# Editing a nanobody against ribosomal protein bS6

The target is bS6, a protein of the small ribosomal subunit, from Chloroflexota. All structures and binding effects described here are computed, and none has been measured.

Target sequence: MDQIRKYELVMAITPMSNEDEINSVLEKIESYINKNGGELTERDNWGIKRLSYPIQKSNEGNYVRTLFSLQASAVKELEVMLNLTEEVLLHMVSKV

Starting nanobody (VHH): QVQLAESGGGLVQAGGSLRLSCAASGRTFSSLAMGWFRQAPGKERDFVAGILVDIGIAYYADSVKGRFTITRDNYKNTLYLQMDSLKPEDTAVYYCKGRGFNLVAGSLEHVWGQGTLVTVSS

Predicted structure:
């Protein structure tokens, strides 16, 4: 099994989502991290920002930054989930 | 525009196997991820399995892990779901989903198929 490492997830969530829908996405991510032996350490709401190109007919995204620890293989599986979650316009995961 | 077409659904006895296929049509679609979802009568559409197209990493719902296998044929642009050890609770309409850039529309999109019914009898 891989070593646990620290990561940063930056997501742009569709501005069409209401607060409950946004919280549902964030809770799903935190639950996934916890179930896979990780830990969410910080979450920062960066607010509405302009996208570099339109995504799902939106020119803006509601940006959320999450710091967490997790095994690298579990991070890749999280990215599958994020790519198939309609509320998430884009995401980037980086090692810290 | 871009269309996903599922096939391979049908009636099967518990313990049996089926393989679902999902063909992507449309010359200008580029997929980032693909997956399978299912909807049982009276329930919401639930995630089953997904795969990242470029590196082939798959993720499975707990309820199907070890029994279902998602694969993709890059040449045919076709997604497969091999379903083994089927149970009556696997009965649902199965939907293919794609995430990719639609070159005609100039946007990143989610696209759904029409669904294929899988019925598992006891």
């Amino acid at each position: 099994m891989d070593q646990i490492r620290k990561y940063e997830l930056v997501m742009a969530i569709t501005p069409m989502s209401n607060e409950d829908e946004i919280n549902s996405v964030l809770e799903k991510i935190e639950s996934y991290i916890n179930k896979n032996g990780g830990e969410l350490t910080e979450r920062d709401n960066w607010g509405i920002k302009r996208l570099s190109y339109p995504i799902q007919k939106s020119n803006e995204g509601n940006y959320v930054r999450t710091l967490f620890s997790l095994q690298a293989s579990a991070v890749k599986e999280l990215e599958v989930m994020l790519n198939l979650t309609e509320e998430v316009l884009l995401h980037m995961v980086s090692k810290v | 525009q871009v269309q996903l077409a599922e096939s391979g659904g049908g009636l099967v006895q518990a313990g049996g196997s089926l393989r679902l296929s999902c063909a992507a049509s449309g010359r200008t679609f580029s997929s980032l991820a693909m997956g399978w979802f299912r909807q049982a009568p009276g329930k919401e559409r639930d995630f089953v399995a997904g795969i990242l197209v470029d590196i082939g990493i798959a993720y499975y719902a707990d309820s199907v892990k070890g029994r279902f296998t998602i694969t993709r044929d890059n040449y045919k642009n076709t997604l497969y779901l091999q379903m083994d050890s089927l149970k009556p609770e696997d009965t649902a309409v199965y939907y293919c989903k794609g995430r990719g850039f639609n070159l005609v529309a100039g946007s990143l999109e989610h696209v759904w198929g029409q669904g294929t019914l899988v019925t598992v009898s006891s």

Residues are numbered sequentially along each chain, not by an antibody scheme.

The starting design sits across a target helix and neighboring loops. Along the helix, its CDR2 residues I57 and L52 lie against target K76 and V80, respectively, while Y59 covers target E77, V80, M81 and nearby Y32. In CDR1, A33 meets target N83 and L84.

From CDR3, K97 forms a salt bridge with target E86 and a hydrogen bond to the L84 backbone. Binder R99 hydrogen-bonds to target Q56 and the backbone of N83, V88 and L89. Binder L108 rests on target I55, while binder H110 and W112 hydrogen-bond to target Q56 and E86, respectively.

Each round edits the working design, meaning the best nanobody so far.

Round 1. A58G/R99Q is predicted to destabilize the complex greatly. No reliable binding pose emerges. Binder A58 only grazes target E77, whereas R99 links target Q56 to a stretch of backbone. A shorter, neutral glutamine may be unable to span that site, though glycine could also loosen CDR2. The starting design stays.

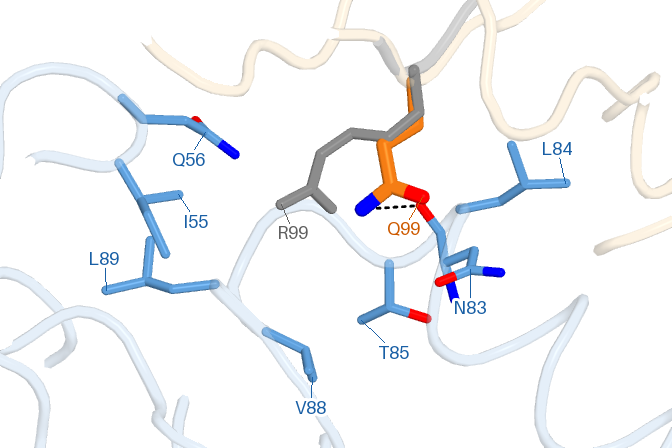
R99Q near target Q56, N83, V88 and L89, with the old side chain in gray, the new one in orange and target residues in blue. Only one of the repeated predictions is pictured each time, with dashes for its possible hydrogen bonds; the text counts only contacts that most of the models share.

Round 2. I57V/A58T is expected to enhance affinity. The smaller valine keeps the contact with target K76 and adds V80, while threonine only brushes target E77 and V80. A better nonpolar fit against the helix is plausible, but neither edit is tested alone. Both enter the working design.

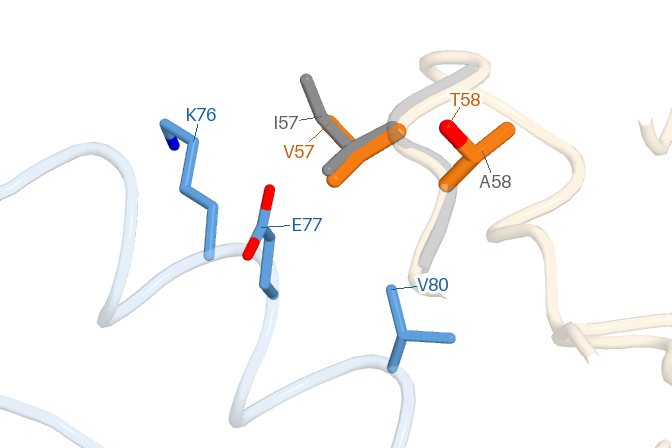
I57V/A58T beside target K76, E77 and V80.

Round 3. G35Y/T58R is computed to be unfavorable. Binder G35 lies just within reach of target L84, but the tyrosine, in a different pose, hydrogen-bonds to the target H91 backbone and leans on M92. Arginine 58 finds no lasting partner. The ring may not fit the original arrangement, and the pair is dropped.

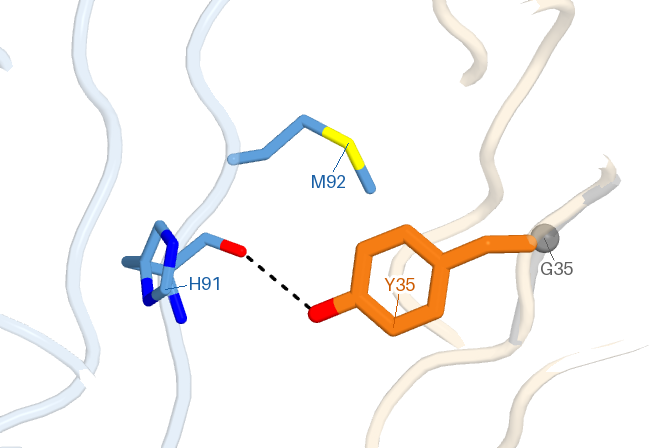
G35Y with target H91 and M92, the old binder overlaid on the new pose.

Round 4. A33V/T58K is predicted to impair binding severely. The variant cannot be placed with confidence and is discarded. Alanine 33 already fits against target N83 and L84, so a branched valine may crowd the helix. The lysine, replacing a threonine that hardly reaches the target, could also contribute.

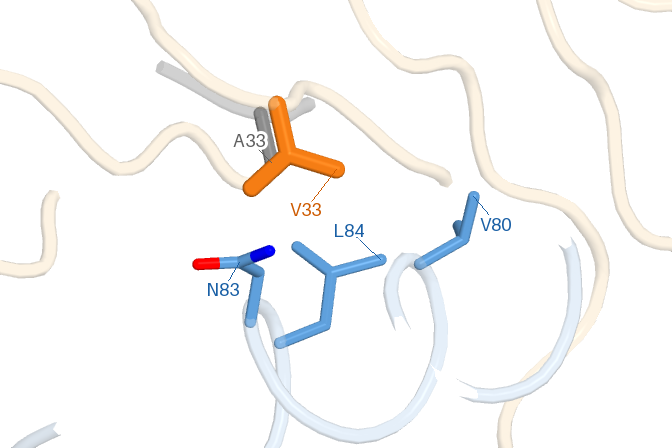
A33V beside target V80, N83 and L84.

Round 5. V57T/H110N leaves predicted binding about the same. Threonine keeps valine's contacts and adds target E77. Asparagine bonds to target Q56 through its own backbone but gives up histidine's packing against L84 and E86. Binder R99 trades its bonds to target Q56 and the N83 backbone for one to the N83 side chain, while binder F37 and F101 pick up target L84 and Y53. Gains and losses seem to cancel, and the working design stands.

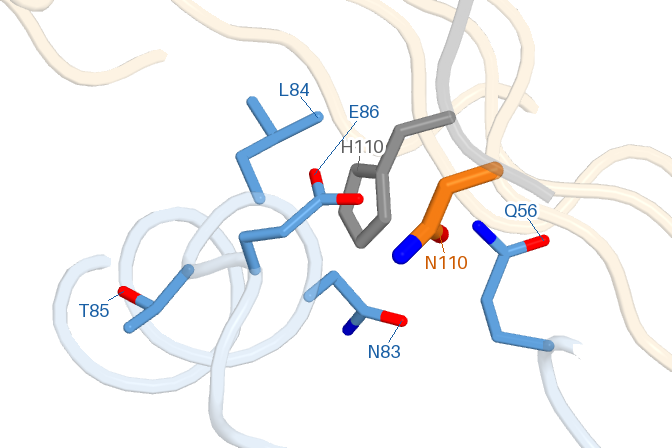
H110N among target Q56, L84 and E86.

Round 6. I51L/H110Y is expected to reduce affinity. Either residue at binder position 51 only skims target V80. Tyrosine packs broadly and bonds to the target backbone at N83 and T85, but histidine's hydrogen bond to Q56 disappears. Binder R99 also loses its bonds to target Q56 and the N83 backbone, suggesting that the larger ring competes with it. Neither edit is kept.

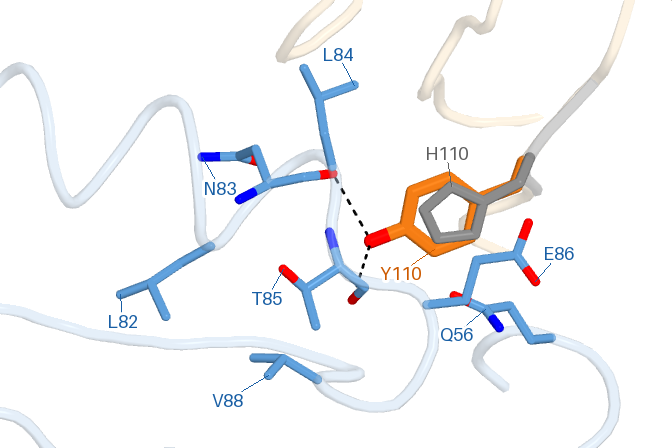
H110Y with target Q56, N83, L84, T85 and E86.

Round 7. With L52A/V57F, the complex is predicted to be strongly destabilized. Leucine 52 covers target V80 and N83, whereas alanine scarcely reaches V80. Phenylalanine 57 also leaves target V80, lying instead against S73, K76 and E77. Uncovering this hydrophobic spot is a likely cost, and the pair is set aside.

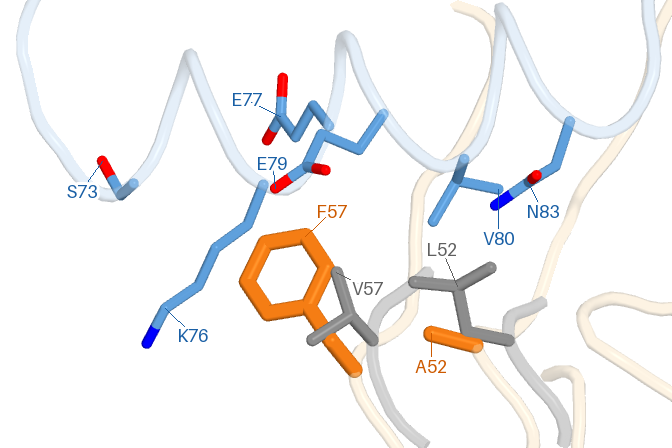
L52A/V57F near target S73, K76, E77, V80 and N83.

Round 8. G35T/L108M is computed to be highly unfavorable. It yields no dependable pose and is dropped. Binder L108 rests on target I55 and pairs backbone to backbone with Q56. Flexible methionine may hold that arrangement less well, or threonine may need room that glycine does not near target L84.

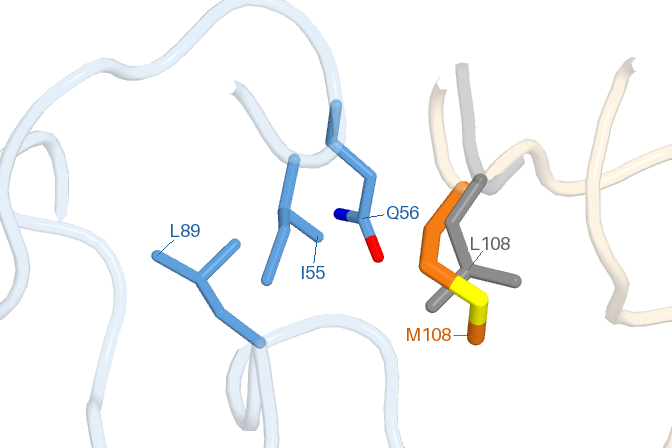
L108M near target I55, Q56 and L89, the variant overlaid on the earlier pose.

Round 9. G35P/R99H is expected to reduce affinity sharply. The pose becomes uncertain, and neither edit is retained. Histidine probably lacks arginine's reach between target Q56 and the backbone of N83 and L89. Proline, which has no backbone hydrogen to donate, may separately disturb the nanobody strand near target L84.

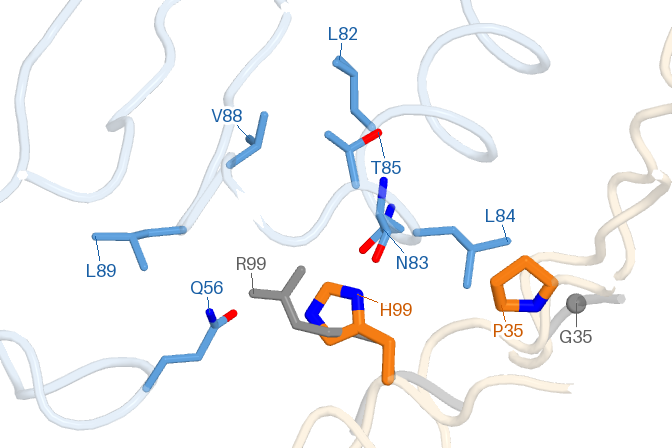
G35P/R99H near target Q56, N83, L84 and L89, the variant overlaid on the earlier pose.

Round 10. T58K/R99N is predicted to impair binding greatly. Asparagine bonds to target N83 but no longer reaches Q56 or L89, and lysine merely grazes target E77. Binder L52 and V57 also lose target N83 and V80, respectively. Local hydrogen bonds appear a poor substitute for arginine's long bridge, so far as a paired edit can show. The working design is unchanged.

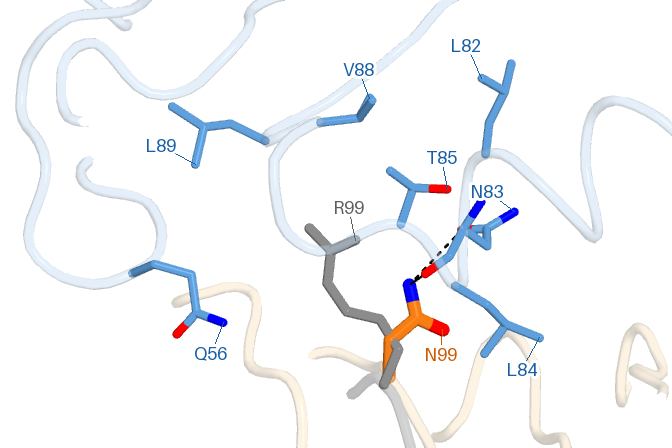
R99N among target Q56, N83 and L89.

Round 11. For R99L/L108I, the computed effect is very unfavorable. No credible pose is found, and both edits are discarded. Leucine's side chain cannot make arginine's hydrogen bonds, and isoleucine's branching close to the backbone may upset the pairing with target Q56.

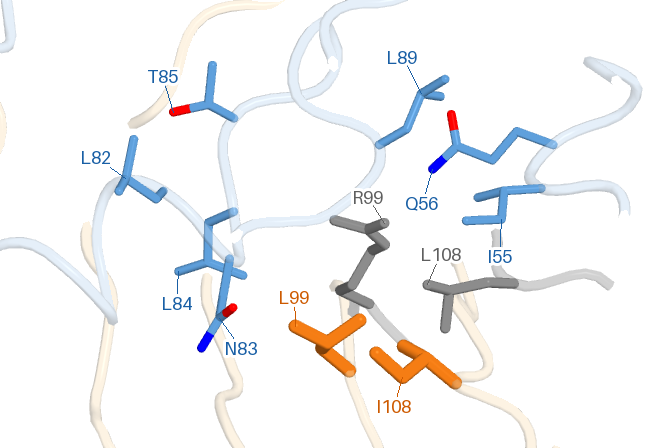
R99L/L108I near target I55, Q56, N83 and L89.

Round 12. L32I/N102D is predicted to stabilize the complex. Neither original residue has a steady contact with the target. Afterward, isoleucine just brushes target N83 and aspartate still has no partner there, so the contacts do not explain the gain. Both edits join the working design.

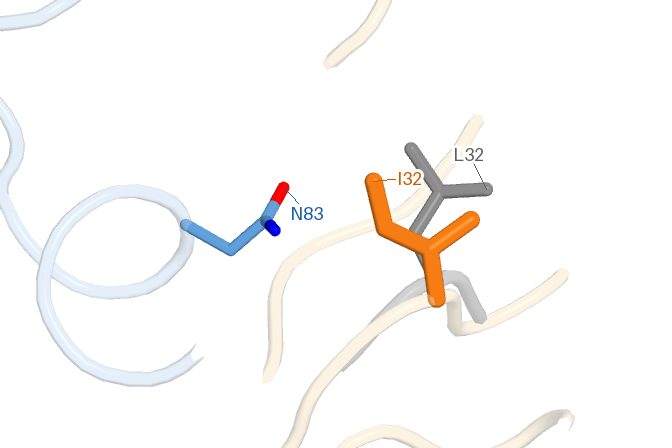
L32I beside target N83.

Round 13. S31I/I55S is computed to be roughly neutral. Neither binder position engages the target before or after, which may be why swapping polar and nonpolar side chains matters little. The pair is not carried forward.

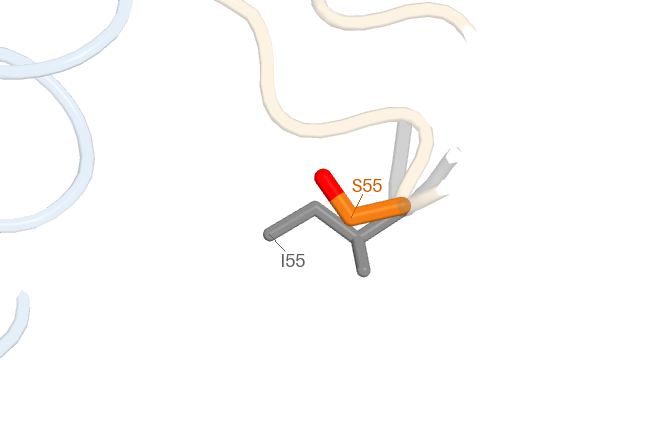
Binder edit I55S, with no target residue close enough to draw.

Round 14. G35N/Y59W is predicted to destabilize the complex severely. The variant has no trustworthy pose and is dropped. Tryptophan may be too bulky where tyrosine fits against target Y32, E77, V80 and M81. However, every earlier variant replacing binder G35 also fares poorly, so the asparagine is just as suspect.

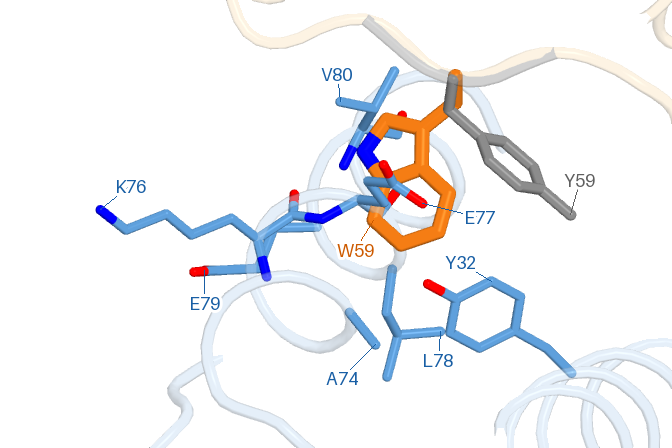
Y59W near target Y32, E77 and V80, the variant overlaid on the earlier pose.

Round 15. I55S/Y59R is predicted to improve binding. Arginine gives up target Y32 but still lies along E77, V80 and M81. Its hydrocarbon stem can supply packing, and its charge may suit the acidic E77. Serine 55 makes no steady contact and is part of the neutral pair in round 13, which points toward Y59R without isolating it. The working design takes both.

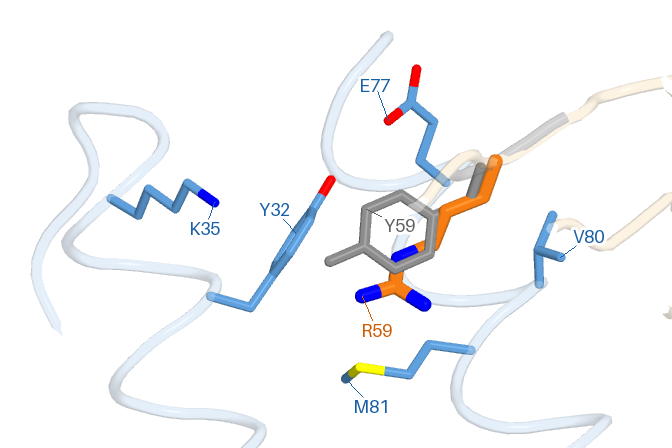
Y59R with target Y32, K35, E77, V80 and M81.

Round 16. I51P/L52S is expected to reduce affinity drastically. No convincing pose remains, and the pair is rejected. Serine removes the nonpolar bulk that meets target V80 and N83. Binder I51 hardly contacts the target, but proline there could distort the strand leading into CDR2.

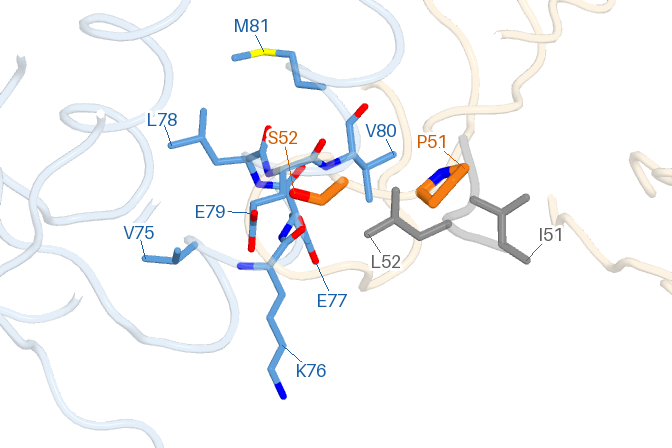
I51P/L52S near target K76, E79 and V80, the variant overlaid on the earlier pose.

Round 17. S31F/R99K is predicted to impair binding. Binder position 31 stays clear of the target. Lysine preserves the positive charge but bonds to target N83 in place of Q56 and the L89 backbone, suggesting that arginine's broad, hydrogen-donating tip matters beyond its charge. Neither edit is adopted.

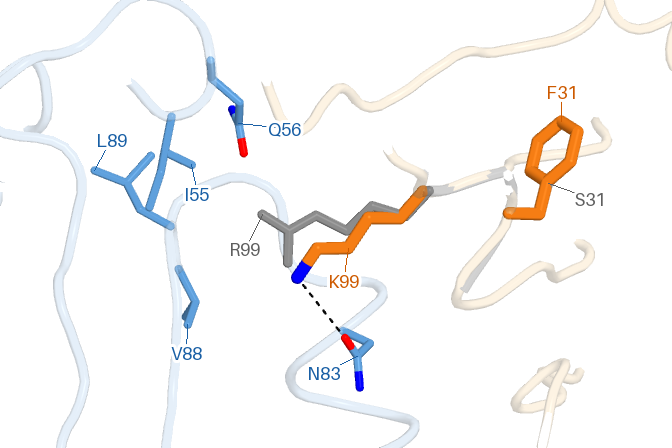
S31F/R99K with target Q56, N83, V88 and L89.

Round 18. V57A/R99K is computed to be unfavorable. Lysine again settles on target N83, and alanine retains only a light touch on target K76 and V80, although binder L52 gains target E79. A repeated loss with a different companion edit strengthens the case for arginine. The working design stays.

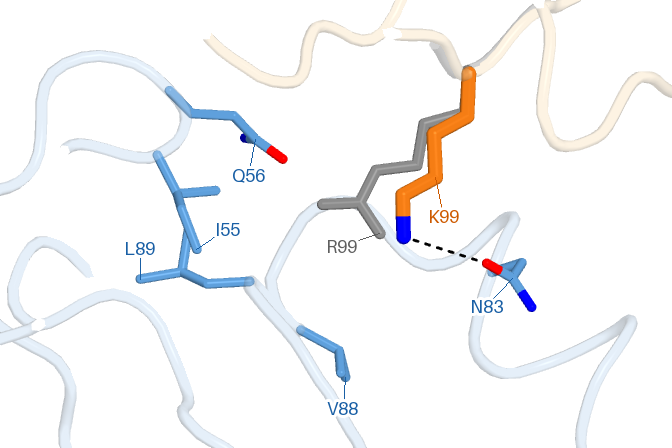
R99K among target I55, Q56, N83 and L89.

Round 19. E109Q/H110Y is expected to reduce affinity. Glutamine loses glutamate's faint contacts with target Q56 and K57. As in round 6, tyrosine bonds to the target backbone at N83 and T85, while binder positions 99 and 110 both stop hydrogen-bonding to Q56. The neutral variant in round 5 keeps such a bond from position 110, so losing both may be what matters. The pair is dropped.

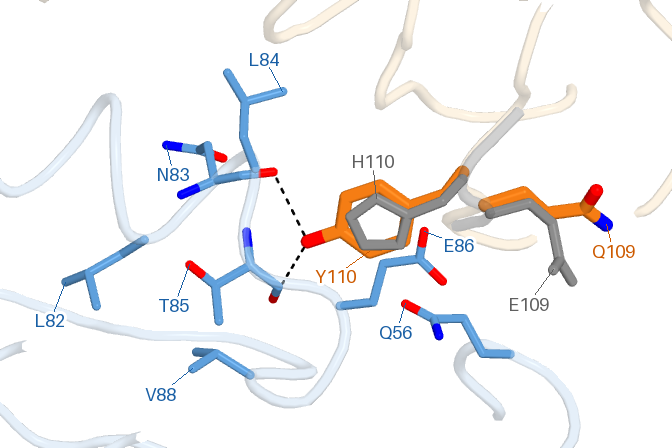
E109Q/H110Y near target Q56, N83, T85 and E86.

The best design overall comes from round 15 and carries L32I/I55S/I57V/A58T/Y59R/N102D. It is predicted to bind far better than the start. Its confidently modelled interface also includes a salt bridge from framework D62 to target K35, and binder S107 against target I55.

Final sequence: QVQLAESGGGLVQAGGSLRLSCAASGRTFSSIAMGWFRQAPGKERDFVAGILVDSGVTRYADSVKGRFTITRDNYKNTLYLQMDSLKPEDTAVYYCKGRGFDLVAGSLEHVWGQGTLVTVSS

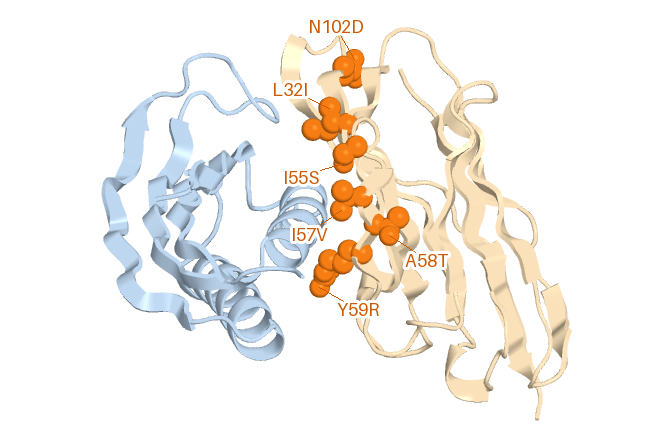
The final complex, with the target in pale blue, the binder in pale orange and side chains that differ from the start as orange spheres.

Along the target helix, the predictions favor moderate nonpolar side chains: binder A33 against target N83 and L84, and binder L52 and V57 around target V80. Threonine appears tolerable at 57. At binder position 59, they favor arginine, which combines packing with a positive charge near target E77.

At the target loops, they favor binder R99 bridging target Q56 and the L89 backbone, H110 hydrogen-bonding to target Q56, and L108 resting on target I55. Binder K97 and W112 hold target E86, though neither is varied.

Because the edits come in pairs, the cautions are inferences. The predictions argue against replacing binder R99, even with lysine, adding a side chain at G35, shrinking L52, or placing proline at 51. They also disfavor larger rings at 57, 59 and 110, where any new contacts may come at the expense of existing ones.